# Tuning a nanobody against a Nostoc DUF4440 protein

The target is a DUF4440 domain-containing protein from Nostoc.

Target sequence: MEITLIEQLEERLRQAMLKNDVSTLEELIANDLVFTTHTGELIDKQTDLEAHRSPIQKLVLLQAQQQRVQLYGNTAVVTVKMEVAGTLEGKAFAGIYRYTRVWASQPQENWQVVAGHVSEVL

Starting nanobody (numbered sequentially, not by an antibody scheme): QVQLVESGGGLVRPGGSLRLSCAASGSSLKPIGMGWYRQAPGKQRELVARISREGDANYADSVKGRFTISRDNAKNAVYLQMNSLKPEDTAVYYCNASWGTIVSPDYWGQGTQVTVSS

In silico complex, binder last:
Amino acid sequence: MEITLIEQLEERLRQAMLKNDVSTLEELIANDLVFTTHTGELIDKQTDLEAHRSPIQKLVLLQAQQQRVQLYGNTAVVTVKMEVAGTLEGKAFAGIYRYTRVWASQPQENWQVVAGHVSEVL
Amino acid sequence: QVQLVESGGGLVRPGGSLRLSCAASGSSLKPIGMGWYRQAPGKQRELVARISREGDANYADSVKGRFTISRDNAKNAVYLQMNSLKPEDTAVYYCNASWGTIVSPDYWGQGTQVTVSS
């Protein structure tokens, strides 16, 4: 049951990123998010939402592979490999990345991403 | 279109100094991180120094105490002051910048040659 819920939340997140759906991102991402980029910088919720509100990034591909969900009480750890392509500030990019995301059940059983990390695969 | 424009490379004698500059042009947002990497012939590209938008700087052990990274957020520019240069610092130096989405792409400059020889 909860694994299926987390898988559905991951799909909502993926679609929201593809579509720059800031309303859905606002719902799914915790206000105290800590996300570590593949270059080692920390970003917060405001920084991530800012990138999606200003349409500087346009994704054409965000394909999930090898997704795994592990449950630990009110916490879920997700790993997923993502094939990504698009433009940032008009310049094309593509890559393969592996994400680790931590979802936590907040009060009222509202699951949100509270932490994450991405590494380059290729 | 965003571009990273490097300058300041050149030929210098051991013990000398150079200052590298890189600006991210064509960007409406400030990069969350900017830095310098280098690649010597026959070697893999390696991190030299990187600095966050908030000014948190990190250095490779081989350059600590000799190189200083800084940035000007208003100009989206990053600088590398290189002092006490050694022949082993000879490499092509590349600017890198990232804009911090969950997708997290980063971009590279074309590189500037630094040559340290007697």

Every structure and binding outcome here is computed rather than measured.

## Round 1: Position 106

Q: Is the nanobody predicted to bind more strongly with D to Y at position 106, in CDR3?

A: No, it appears comparable, so the starting design remains the template. D106 hydrogen-bonds to target H38 and rests against T39, close to the like-charged E120. Tyrosine instead packs against target H38 and E120 and hydrogen-bonds to the latter. Removing the repulsion while exchanging contacts seems an even trade.

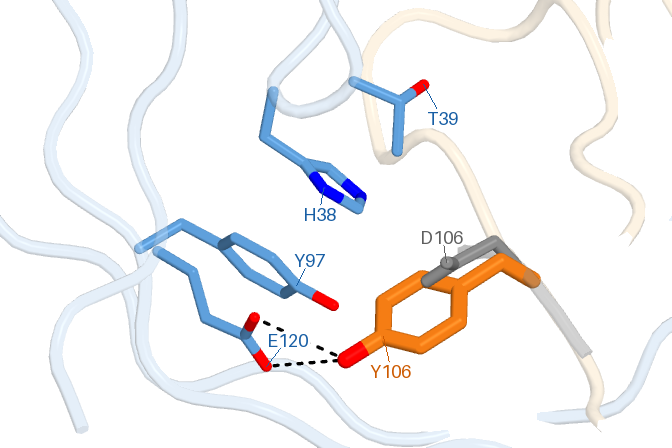
D to Y at position 106, with the old side chain gray, the new one orange, and target H38, T39, Y97 and E120 blue. These views use one predicted model apiece and draw its polar contacts as dashes; the discussion ignores those that don't recur across predictions.

## Round 2: Positions 26, 50 and 106

Q: Is predicted binding impaired by G to D at position 26, R to K at position 50 and D to L at position 106?

A: Yes, severely, and the template stays. No reliable pose emerges. In the template, G26 in CDR1 only grazes target E89, R50 in CDR2 forms a salt bridge with target E41, and D106 hydrogen-bonds to target H38. The loss cannot be assigned to one substitution.

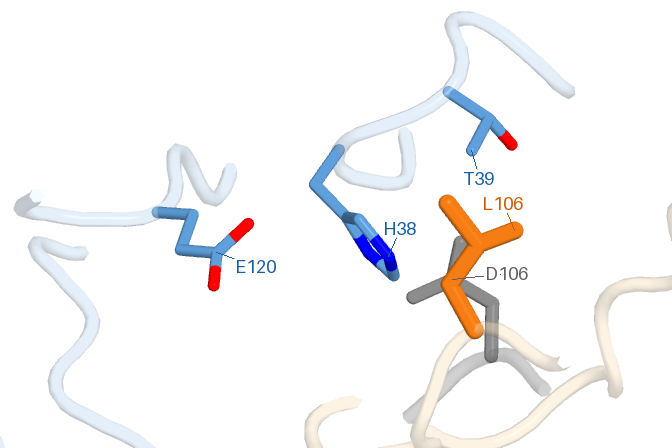
D to L at position 106, near target H38, T39 and E120.

## Round 3: Positions 98, 101 and 106

Q: Do S to T at position 98, T to S at position 101 and D to E at position 106 improve or worsen predicted binding?

A: They improve it, and all three CDR3 substitutions enter the template. T98 rests against target T39, which serine only brushed. S101 gives up contact with target A51 but keeps the hydrogen bond to Q57, and E106 retains the bond to target H38. These conservative changes may refine the fit while preserving polar contacts, though none can be credited alone.

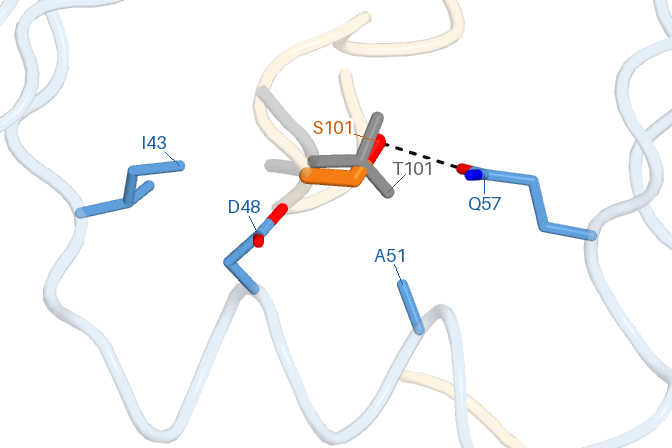
T to S at position 101, among target I43, D48, A51 and Q57.

## Round 4: Position 100

Q: Plainly, does G to Y at position 100 help or harm predicted binding?

A: It harms it greatly, so glycine stays. G100 in CDR3 skims target I43 and the helix residues T47, D48 and A51. Tyrosine packs against all of these, reaches target F35 and T37, and hydrogen-bonds to D48. But the nanobody shifts, and its Q1 and V2 lose hydrogen bonds to target G90 and K91. The ring probably needs more room than the template's pose allows.

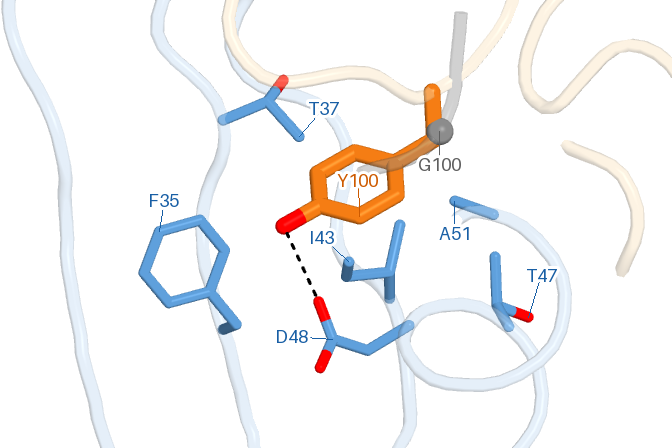
G to Y at position 100, with target F35, T37, I43, T47, D48 and A51.

## Round 5: Positions 102, 103 and 106

Q: Quick check on I to M at position 102, V to G at position 103 and E to R at position 106: gain, loss or wash?

A: A large predicted loss, and none is kept. M102 touches target M17, L59 and L62 but lacks isoleucine's contact with F35 and its backbone hydrogen bonds to D48 and Y99. G103 bonds through its backbone to target Y97 but abandons the hydrophobic patch of L59, V84 and F93. R106 trades a hydrogen bond to target H38 for a salt bridge with E120, apparently too little to offset the other changes in CDR3.

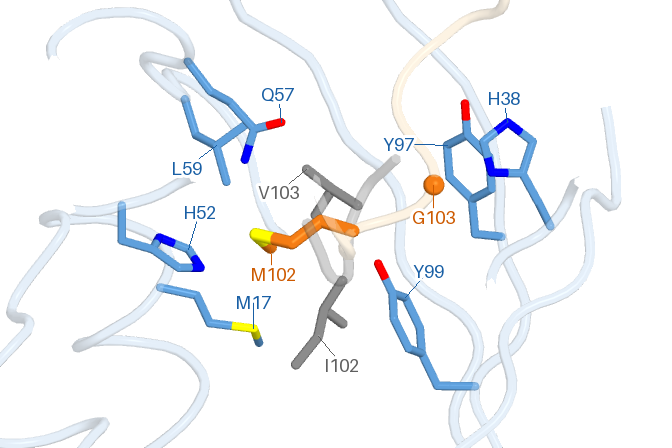
I to M at position 102 and V to G at position 103, near target M17, L59, Y97 and Y99.

## Round 6: Position 107

Q: Is the variant with Y to L at position 107 predicted to bind more strongly?

A: No, it appears to bind more weakly, and tyrosine stays. Y107 in CDR3 lies against target L88, K91 and F93 and hydrogen-bonds to the K91 backbone. Leucine loses that bond and the F93 contact, while the nanobody's V103 parts from target V84 and F93. An aromatic ring may help hold this hydrophobic cluster together.

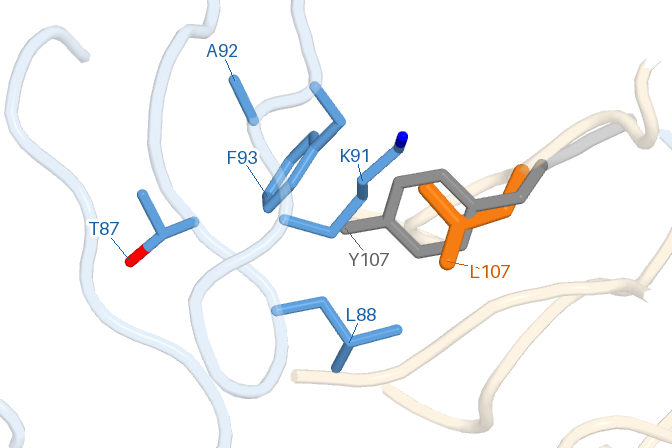
Y to L at position 107, beside target L88, K91 and F93.

## Round 7: Position 100

Q: Is predicted binding impaired by G to S at position 100?

A: Yes, heavily, so the template is unchanged. Serine adds a hydrogen bond to target Q57, and new polar contacts form elsewhere, but the nanobody's Q1 lets go of target G90 and K91. Since even a small side chain is costly, the loop may depend on glycine's compactness or backbone flexibility.

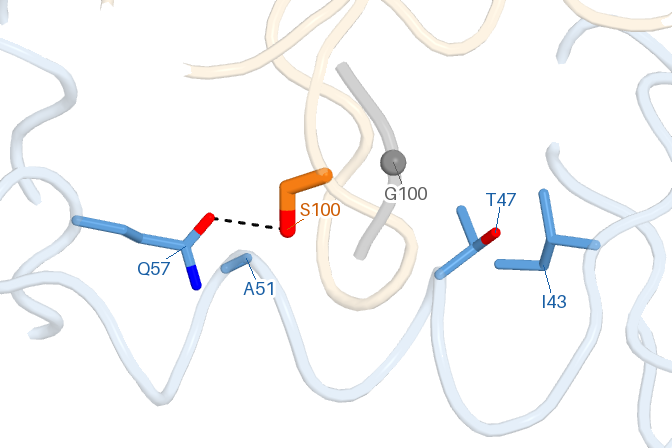
G to S at position 100, with target I43, T47, A51 and Q57.

## Round 8: Position 50

Q: Does R to N at position 50 improve or worsen predicted binding?

A: It worsens it sharply, and arginine stays. R50 hydrogen-bonds to target T39 and pairs with the negative charge of E41. The variant cannot be placed with confidence, but a short, neutral asparagine would be unable to reproduce that salt bridge.

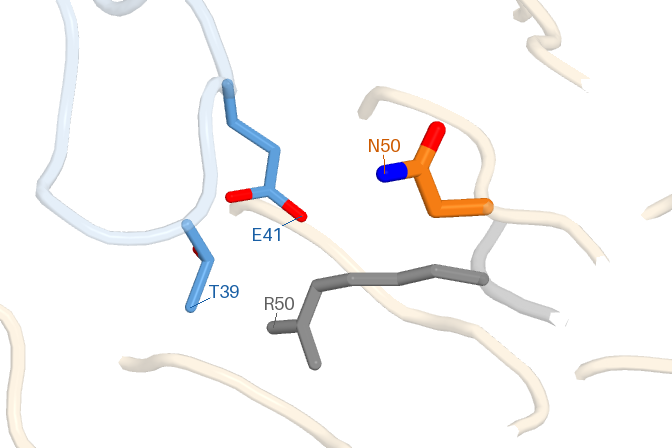
R to N at position 50, near target T39 and E41.

## Round 9: Position 104

Q: Put simply, does S to N at position 104 help or harm predicted binding?

A: Neither, really, so serine remains. S104 in CDR3 touches target T37. The longer asparagine keeps that contact and also packs against and hydrogen-bonds to target H38. The new bond may merely repay the cost of taking a polar group out of water.

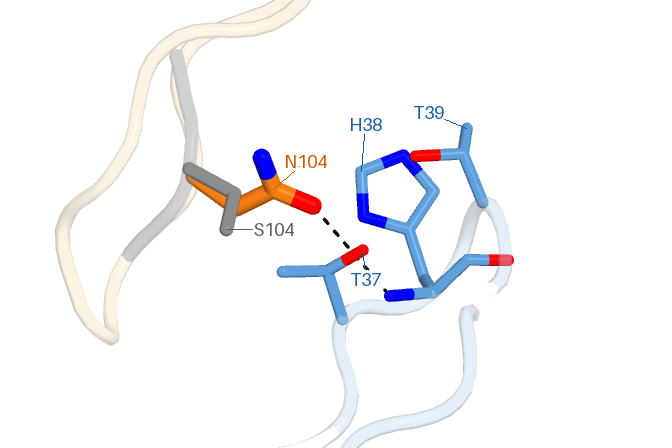
S to N at position 104, alongside target T37, H38 and T39.

## Round 10: Position 50

Q: Quick check on R to K at position 50, by itself: gain, loss or wash?

A: A large predicted loss, and the template keeps R50. Lysine hydrogen-bonds to the backbone of target T39, but the packing there and the salt bridge with E41 disappear. Positive charge alone seems insufficient, and arginine's reach and broad guanidinium group probably matter.

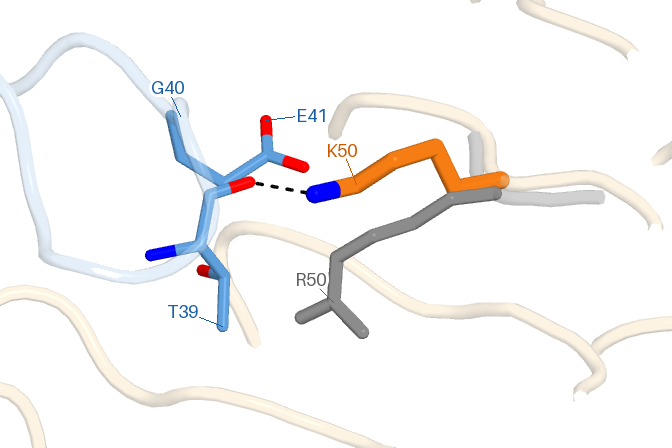
R to K at position 50, with target T39, G40 and E41.

## Round 11: Positions 33, 101 and 107

Q: Is stronger binding predicted with G to T at position 33, S to L at position 101 and Y to M at position 107?

A: No, it appears far weaker, and all three are dropped. There is no dependable pose to inspect. Threonine adds bulk in CDR1 where G33 brushes target E41, leucine lacks the hydroxyl that bonds to target Q57, and methionine removes the ring beside target F93. Any of these could contribute.

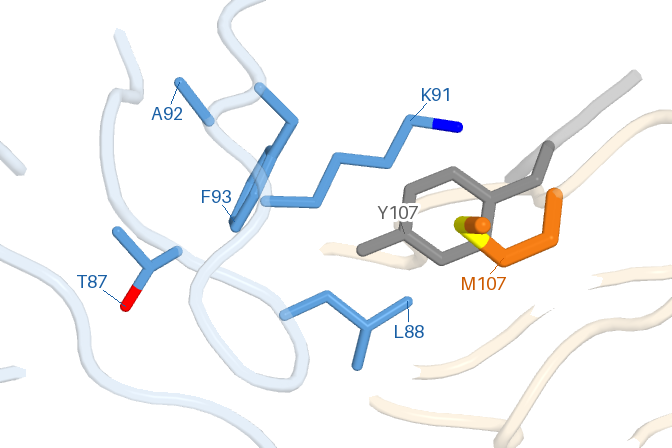
Y to M at position 107, near target L88, K91 and F93.

## Round 12: Positions 28, 29 and 100

Q: Is predicted binding impaired by S to P at position 28, L to I at position 29 and G to D at position 100?

A: Yes, drastically, and the template stands. The variant finds no convincing pose. In the template's CDR1, the S28 backbone bonds to target E89 and L29 touches target E50 and I56. Aspartate at 100, near the acidic target D48, is a plausible culprit given rounds 4 and 7, but it is not tested alone.

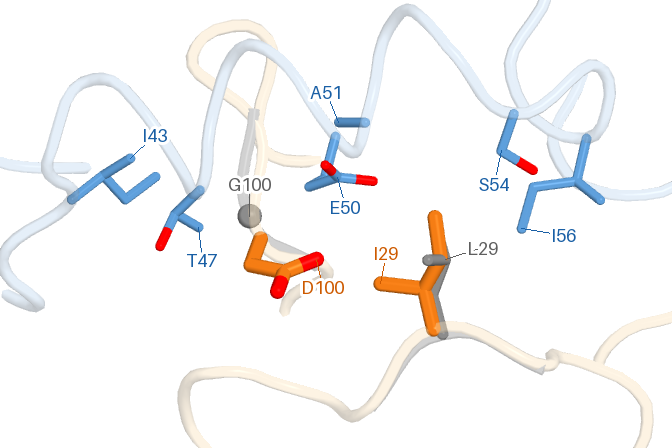
L to I at position 29 and G to D at position 100, with target I43, T47, E50, A51 and I56.

## Round 13: Position 27

Q: Can you tell whether S to N at position 27 improves or worsens predicted binding?

A: Neither; it looks neutral and is not adopted. S27 in CDR1 hydrogen-bonds to E89 in a target loop. N27 packs against that glutamate and bonds to it through the backbone, while the nanobody's S28 loses its own backbone bond there. The contacts seem largely redistributed.

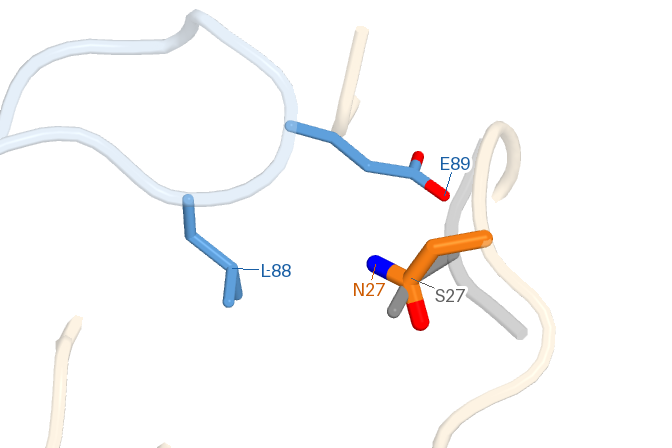
S to N at position 27, beside target L88 and E89.

## Round 14: Positions 26, 29 and 32

Q: Plainly, do G to N at position 26, L to V at position 29 and I to V at position 32 help or harm predicted binding?

A: They harm it, so CDR1 stays as it is. N26, like glycine, hardly engages target E89. V29 keeps target I56 but loses E50, and V32 still meets target E41 and I43. Shorter side chains may fill the interface less well, though their separate effects are unknown.

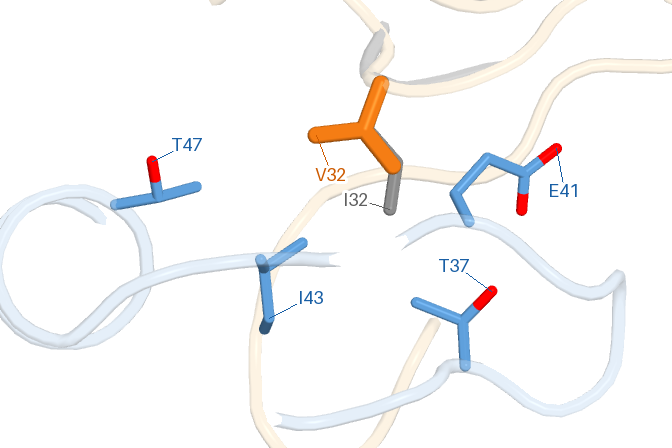
I to V at position 32, among target T37, E41, I43 and T47.

## Round 15: Position 102

Q: Quick check on I to T at position 102: gain, loss or wash?

A: A predicted gain, and T102 joins the template. Threonine keeps the contact with target F35 and the backbone hydrogen bonds to D48 and Y99, while shedding the packing against M17, D48 and Y99. The contacts do not explain the improvement. Perhaps a smaller, more polar branched side chain sits more comfortably beside target D48.

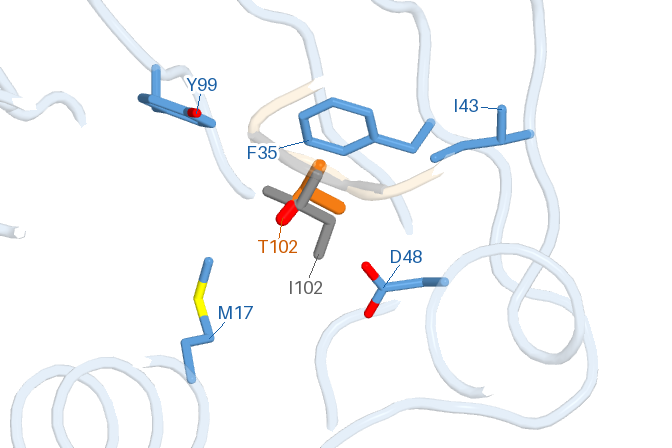
I to T at position 102, with target M17, F35, D48 and Y99.

## Round 16: Positions 32, 101 and 103

Q: Is stronger binding predicted with I to R at position 32, S to R at position 101 and V to G at position 103?

A: No, it appears much weaker, and none is carried forward. No trustworthy pose results. Bulky, charged arginines replace I32, which lies against target T37 and I43, and S101, which bonds to target Q57. Glycine again removes the side chain covering target L59, V84 and F93. Crowding and lost hydrophobic contact are both plausible causes.

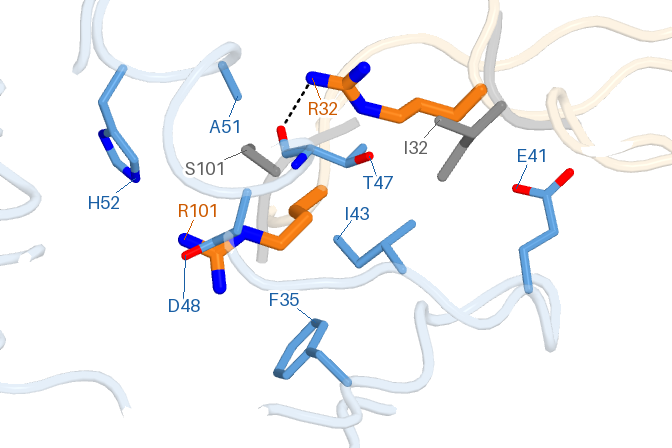
S to R at position 101 and I to R at position 32, near target F35, E41, I43, D48 and A51.

## Round 17: Positions 28, 29 and 107

Q: Is predicted binding impaired by S to K at position 28, L to E at position 29 and Y to F at position 107?

A: No, it is preserved, though the template does not change. K28 keeps only the backbone hydrogen bond to target E89, and E29 retains target I56 but loses E50. F107 forfeits the bond to the target K91 backbone yet still covers L88, K91, A92 and F93. The ring seems to matter more than the hydroxyl, although the substitutions could offset one another.

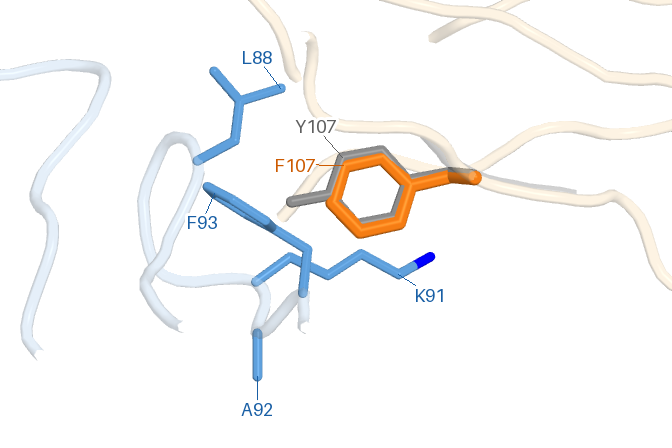
Y to F at position 107, against target L88, K91, A92 and F93.

## What this target wants from a binder

The best design comes from round 15 and is predicted to bind far better than the start, with a confidently modelled interface. It carries S to T at position 98, T to S at position 101, I to T at position 102 and D to E at position 106.

Final sequence: QVQLVESGGGLVRPGGSLRLSCAASGSSLKPIGMGWYRQAPGKQRELVARISREGDANYADSVKGRFTISRDNAKNAVYLQMNSLKPEDTAVYYCNATWGSTVSPEYWGQGTQVTVSS

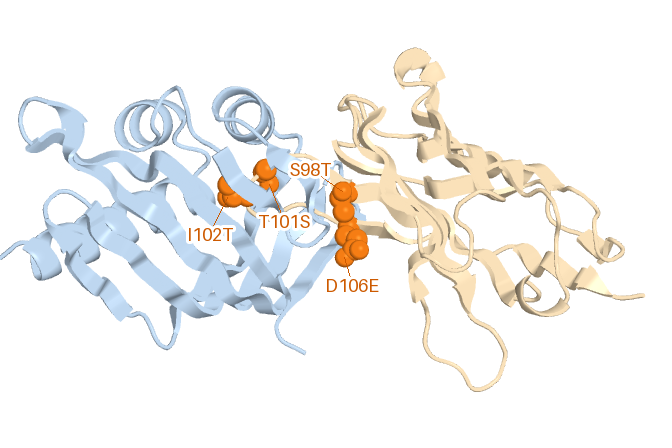
The final complex, with the target pale blue, the nanobody pale orange and the side chains that differ from the start as orange spheres.

The predictions favor an interface carried by CDR3, with glycine at 100 followed by small polar residues: serine at 101 bonding to target Q57, and threonine at 102 resting on target F35 while its backbone bonds to D48 and Y99. Valine at 103 covers target L59, V84 and F93, although its removal is tested only in combinations. An aromatic ring at 107 suits target L88 and F93. T98 and E106 meet target T39 and H38, and positions 104 and 106 allow some variation.

Outside CDR3, the clearest preference is arginine at 50, paired with target E41. CDR1 tolerates some changes at 27 to 29 that keep contact with target E89 and I56, while the best design retains isoleucine at 32 against target I43.

The predictions argue against adding a side chain at 100, replacing R50 even with lysine, or giving up the ring at 107. They favor small adjustments that preserve the existing pose over new contacts gained by disturbing it.